The target is a phage head-tail connector protein from Planococcaceae.

Target sequence: MDYKPSEKDIDEIKSINGISAEVTKHDDYYRTMLPMLLEVVVGHTNNTFGGVYPDGSINLPGPVKIYLAKALERSLMTTGLKSRSMGSVSYSYDTSVPKELEGFLAPYKKVRFRASR

Starting nanobody, numbered sequentially rather than by an antibody scheme: QVQLQESGGGLVMTGGSLRLSCAVSGRPIGLLAVAWFRQAPGKEREFVSGMLGFTGISYSADSVKDRFTISRDKTKNTVYLQMNSLKPEDTAVYYCAAARLRILRLVLRPEDVDYWGQGTQVTVSS

Folding the sequences together gives this model.
């Protein structure tokens, strides 16, 4: 199933970052970037969090939601503004996990899946 | 060891359709960025369509975006490229590509790719 952030998911992200639900100017950016950042979380933790439901939702722990909110804030300030003006923001991101945010993901890391033999 | 095996290439008339498949072994595609590239004779390998394996967000090159659709089946660990309204300029070897998610790009560059398939020939005749 494909992940599809809901309006509730967007409002939750804004709330974590101290942004009023009434401030909607970046909502489309959030909808585009949340799937990208969630992909980073899954790849980094080797954890699918039970997978994506048929309605496109995913059950995420609170700390992972906090990570997504903070990572989104950083992405908007550094890559989104520059790349959007050049038309490439949605296609090329460096989404490595910042050291400051690692603690939100560390408890959810699983043994890295390895291809062998 | 991650391996990619393409199938579904062949000869087709202009206006026809083909579906390429890429069987992935050794790693779940939900932990990969996946893409199709193509290389026509005398040209450089170019990006066609890409997808993030877990969330399913995708992007296709402008030259094909209305005709080609990337998809995947996570349970079969397989990536697909549905090619419709084929034109002679689509003639190329098509490569399945995958990258680990250490640096995330929806439009992969060849240097971002960790794993390549061997390629499958698509020939579109008039």

All structures here are computed, so every effect on binding is a prediction rather than a measurement.

## Mutant 1: I57T

Should I57T be adopted, the target is predicted to be held about as tightly as before. In the binder's CDR2, I57 lies against P35 and M36 of a target helix. The smaller, more polar threonine keeps only the P35 contact, which suggests that reaching M36 from here adds little. The starting design remains the incumbent.

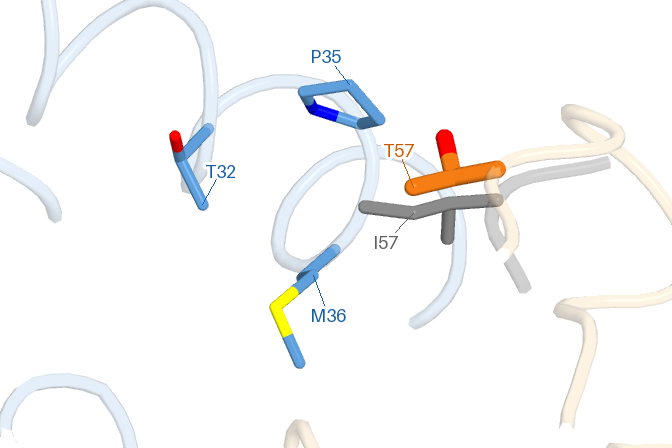
I57T near target T32, P35 and M36, with the old side chain in gray, the new one in orange and target residues in blue. In every panel, a dashed line is a polar contact in that particular model; the text follows the consensus of the predictions, so the two can differ.

## Mutant 2: L104I

With L104I, the binder is expected to grip the target about the same, and the substitution is not kept. This CDR3 leucine meets target M36, E39 and T95 while pairing its backbone with Y93. Isoleucine preserves the pairing and trades T95 for V40, so either hydrophobic shape appears to serve.

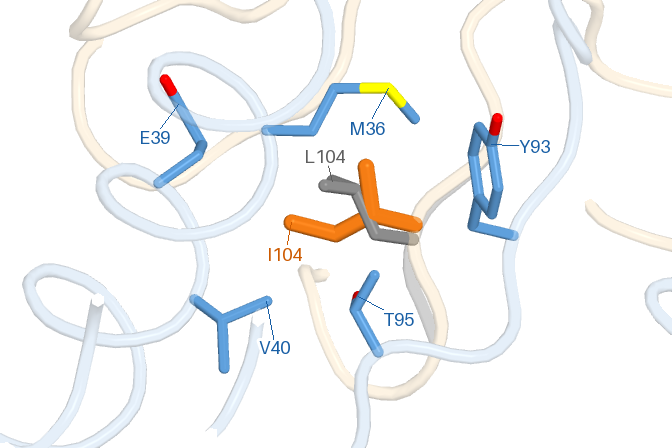
L104I beside target M36, E39, V40, Y93 and T95.

## Mutant 3: F54R

For F54R, the computed affinity shows a large decline from the incumbent. F54 in CDR2 nestles among target L38, V42, T48, V52 and I58, and its backbone hydrogen-bonds to E39. The mutant has no reliable modelled placement, probably because this mostly nonpolar pocket suits an aromatic ring and offers little to compensate a buried charge.

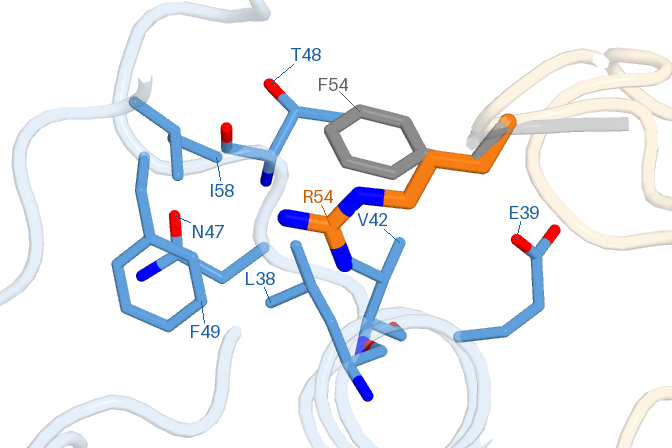
F54R laid onto the earlier design's pose, among target residues including L38, V42, T48 and I58.

## Mutant 4: V34I

The V34I mutant, set against the incumbent, is predicted to be an equivalent binder. Neither residue at this CDR1 position makes lasting contact with the target, so the extra methyl group has no evident way to help. Valine stays.

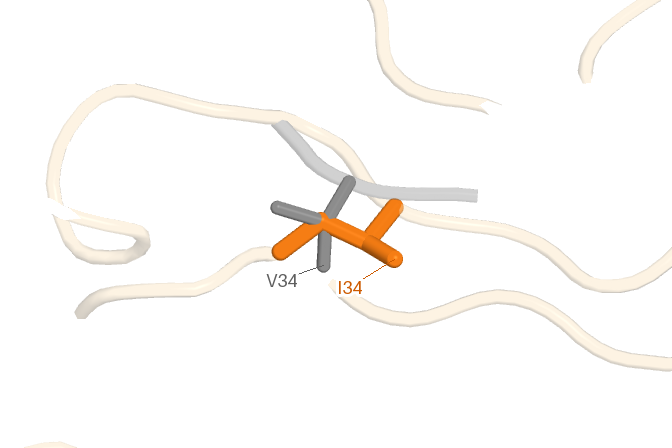
V34I, with no target residue close enough to be drawn.

## Mutant 5: L52F

The predicted affinity conferred by L52F trails that of the incumbent. L52 in CDR2 rests against target M36 and E39, whereas the phenylalanine mutant cannot be positioned with confidence. A larger, rigid ring may fit poorly so close to the helix, and leucine is retained.

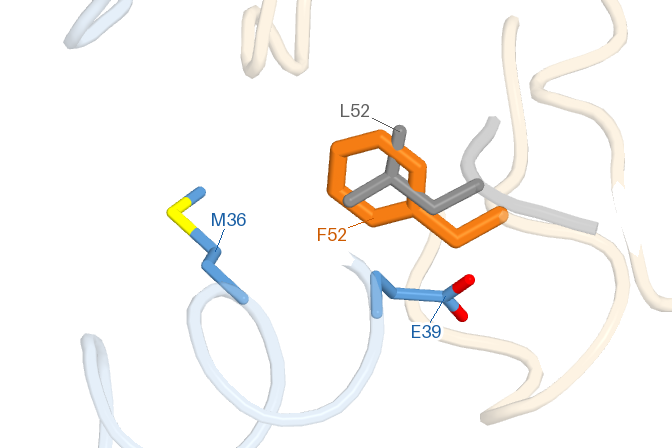
L52F next to target M36 and E39.

## Mutant 6: R105W

Should R105W be adopted, the target is expected to be held more weakly. Arginine and tryptophan at this CDR3 position both touch target S92, so the contacts do not explain the loss. A flexible, polar side chain may be more at ease beside the serine, and arginine is kept.

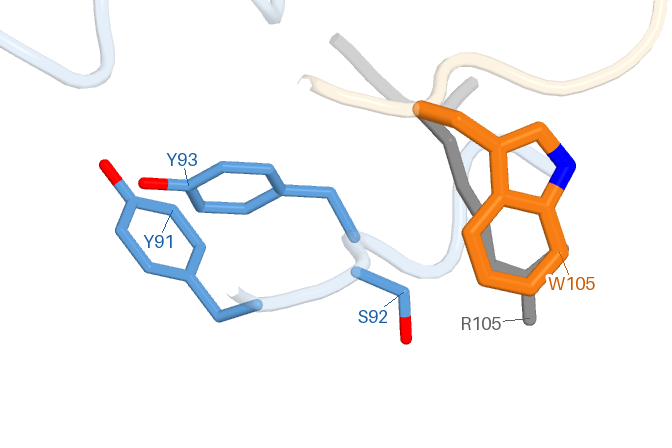
R105W alongside target Y91, S92 and Y93.

## Mutant 7: L104S

With L104S, the modelled binder grips the target worse. Serine removes most of the nonpolar surface that leucine presents to target M36, E39 and T95, and no dependable binding geometry emerges. Since isoleucine is tolerated here, the requirement seems to be hydrophobic bulk rather than leucine itself.

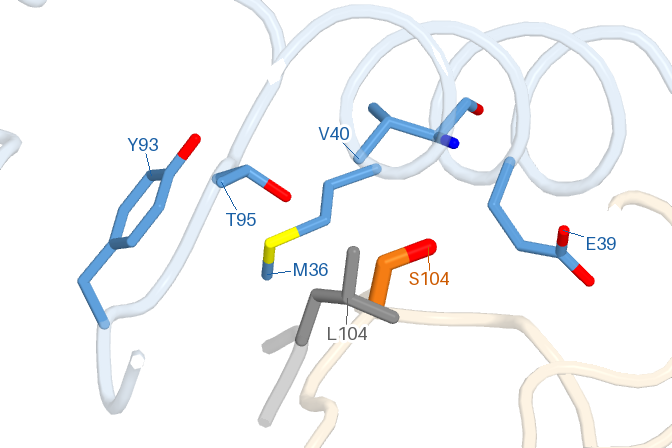
L104S near target M36, E39, V40, Y93 and T95.

## Mutant 8: G53Y

For G53Y, the computed affinity improves on the starting design, and this mutant becomes the incumbent. The CDR2 backbone at this position hydrogen-bonds to target E39 both before and after, and the ring adds no contact of its own.

The differences lie elsewhere. Binder L31 now meets target G43, and binder T55 and R72 form hydrogen bonds to the backbones of P35 and M1, respectively, while binder L101 loses touch with E39. Tyrosine may therefore act indirectly, by restraining a loop that glycine leaves flexible.

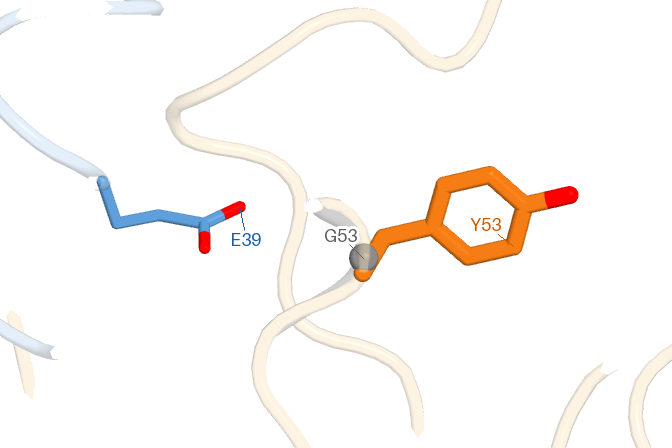
G53Y beside target E39.

## Mutant 9: I29L

The I29L mutant is predicted to bind as well as the incumbent. Neither isomer holds a consistent target contact from this CDR1 position, so moving the branch point apparently matters little. Isoleucine stays.

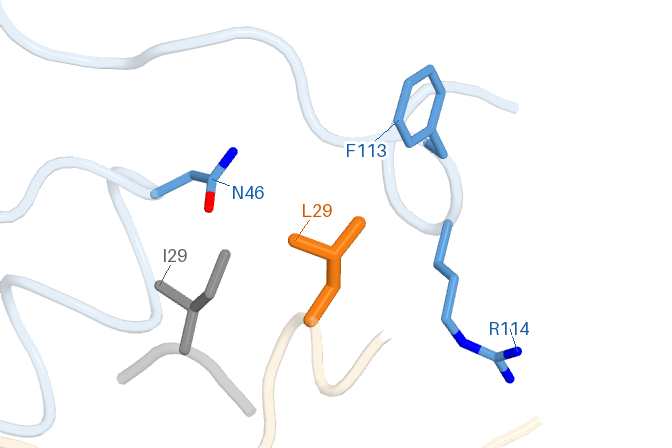
I29L near target N46, F113 and R114, with the old binder laid onto the new pose.

## Mutant 10: G30N

The expected affinity conferred by G30N roughly equals that of the incumbent. Glycine here in CDR1 has no persistent partner, and asparagine only grazes target G43 and R112. Such glancing contact seems too slight to count, and the substitution is set aside.

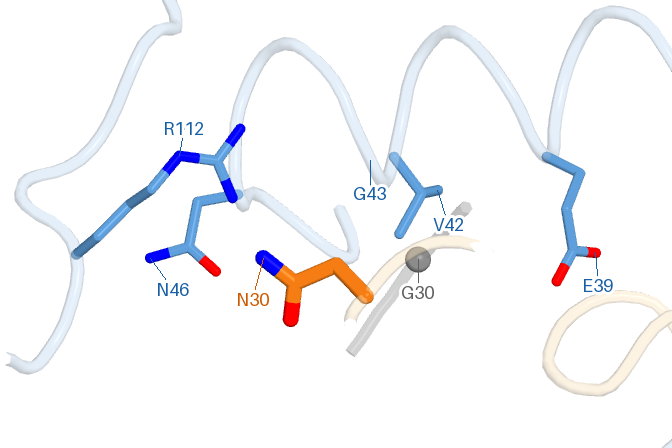
G30N near target residues including G43 and R112.

## Mutant 11: L31G

Should L31G be adopted, the target is predicted to be held more tightly, and it joins G53Y in the incumbent. The CDR1 leucine leans on target G43. Glycine gives up that contact, but its backbone now hydrogen-bonds to both the backbone and the side chain of target E39.

The backbone of binder L32 also bonds to E39, and binder T55 and L101 settle against the same residue. Removing the side chain plausibly lets CDR1 approach the helix and offer its amide groups to the glutamate.

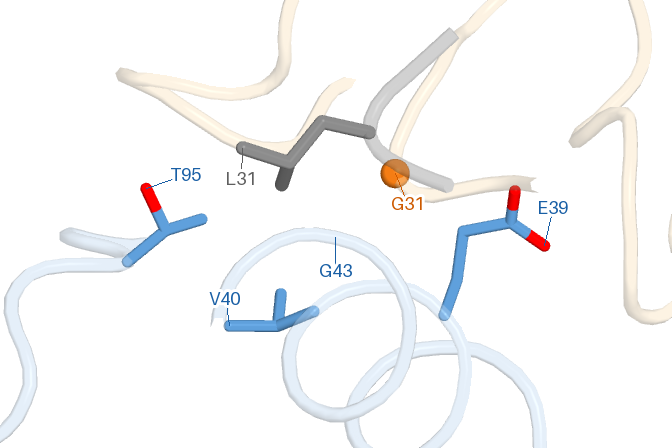
L31G beside target E39, V40, G43 and T95.

## Mutant 12: T55V

With T55V, the binder is expected to grip the target about the same. T55 in CDR2 sits against target Y3, P35, L38 and E39, with backbone hydrogen bonds to Y3 and E39. Valine keeps all of these but loses the hydroxyl's bonds to E39 and the P35 backbone. Shape thus appears more important than polarity here, although threonine is retained.

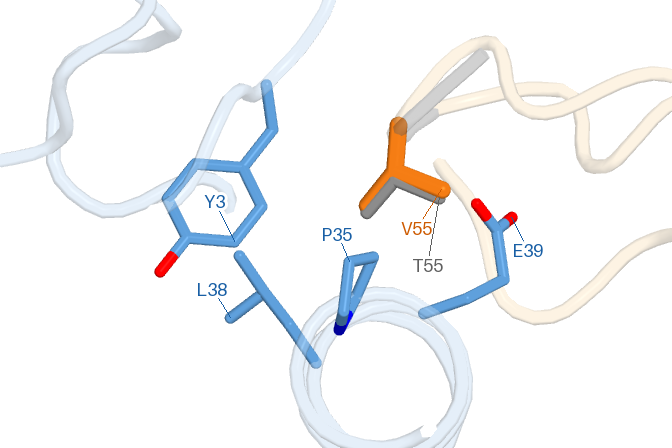
T55V among target Y3, P35, L38 and E39.

## Mutant 13: Y59I

For Y59I, the computed affinity shows no real departure from the incumbent. Y59 in CDR2 contacts V89 in a target loop, whereas isoleucine merely brushes G87. The ring's contact seems dispensable, but replacing it brings no benefit, so tyrosine stays.

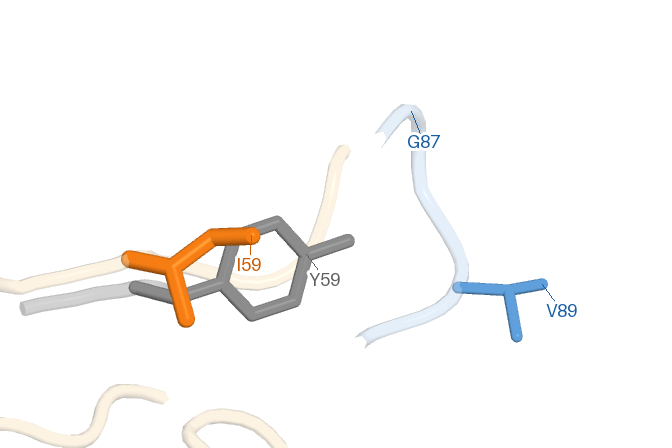
Y59I near target G87 and V89.

## Mutant 14: I57T

The I57T mutant, now set against the G53Y/L31G incumbent, is predicted to be a stronger binder and takes its place. Isoleucine in this background touches target T32, P35 and M36, while threonine only skims P35. CDR3 meanwhile gains contacts, with binder L101 reaching target V40 and binder L104 reaching M33 and L37.

A smaller residue in CDR2 may allow CDR3 to seat more fully on the helix. The same substitution is neutral in the starting design, so its benefit appears to depend on G53Y, L31G or both.

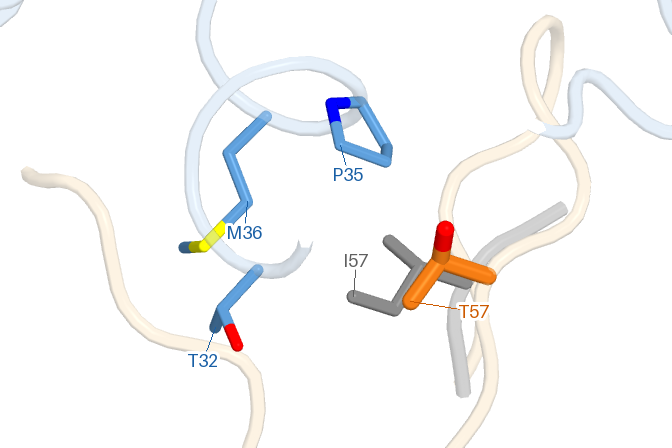
I57T in the G53Y/L31G background, near target T32, P35 and M36.

## Mutant 15: I103L

The predicted affinity conferred by I103L matches that of the incumbent. Both isomers lie against target S92 from CDR3. Binder R100 also comes near the like-charged target R112, with no evident net cost, and the substitution is not kept.

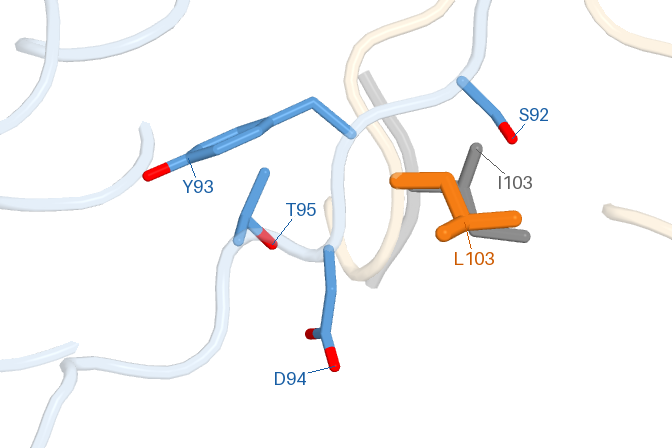
I103L alongside target S92, Y93, D94 and T95.

## What the target asks of a binder

The best design overall is L31G/G53Y/I57T, which has a confidently modelled interface and is predicted to bind far better than the starting nanobody.

Final sequence: QVQLQESGGGLVMTGGSLRLSCAVSGRPIGGLAVAWFRQAPGKEREFVSGMLYFTGTSYSADSVKDRFTISRDKTKNTVYLQMNSLKPEDTAVYYCAAARLRILRLVLRPEDVDYWGQGTQVTVSS

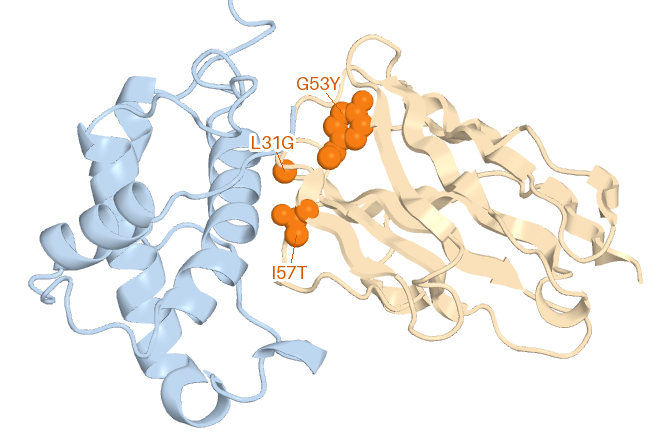
The final complex, with the target in pale blue, the binder in pale orange and the side chains changed by L31G/G53Y/I57T as orange spheres.

The predictions favor a binder that surrounds target E39 with backbone hydrogen bonds, supplied here by G31, L32, Y53, F54 and T55. Glycine at binder position 31 and tyrosine at 53 appear to help through loop geometry, and with both present, threonine is preferred to isoleucine at 57. Position 55 accepts a small branched residue, polar or not.

Hydrophobic side chains carry much of the remaining interface. Binder F54 fills the pocket formed by target L38, V42, T48, V52 and I58, binder L52 covers M36 and E39, and position 104 needs an aliphatic residue such as leucine or isoleucine against the helix around M36. CDR3 also pairs its backbone with target Y93 and T95, binder R105 hydrogen-bonds to S92, and framework R72 forms a salt bridge with target D2.

The predictions argue most strongly against arginine in place of F54, and also against a ring at 52, a small polar residue at 104 and tryptophan at 105. The substitutions tried at binder positions 29, 30, 34, 59 and 103 are expected to make little difference.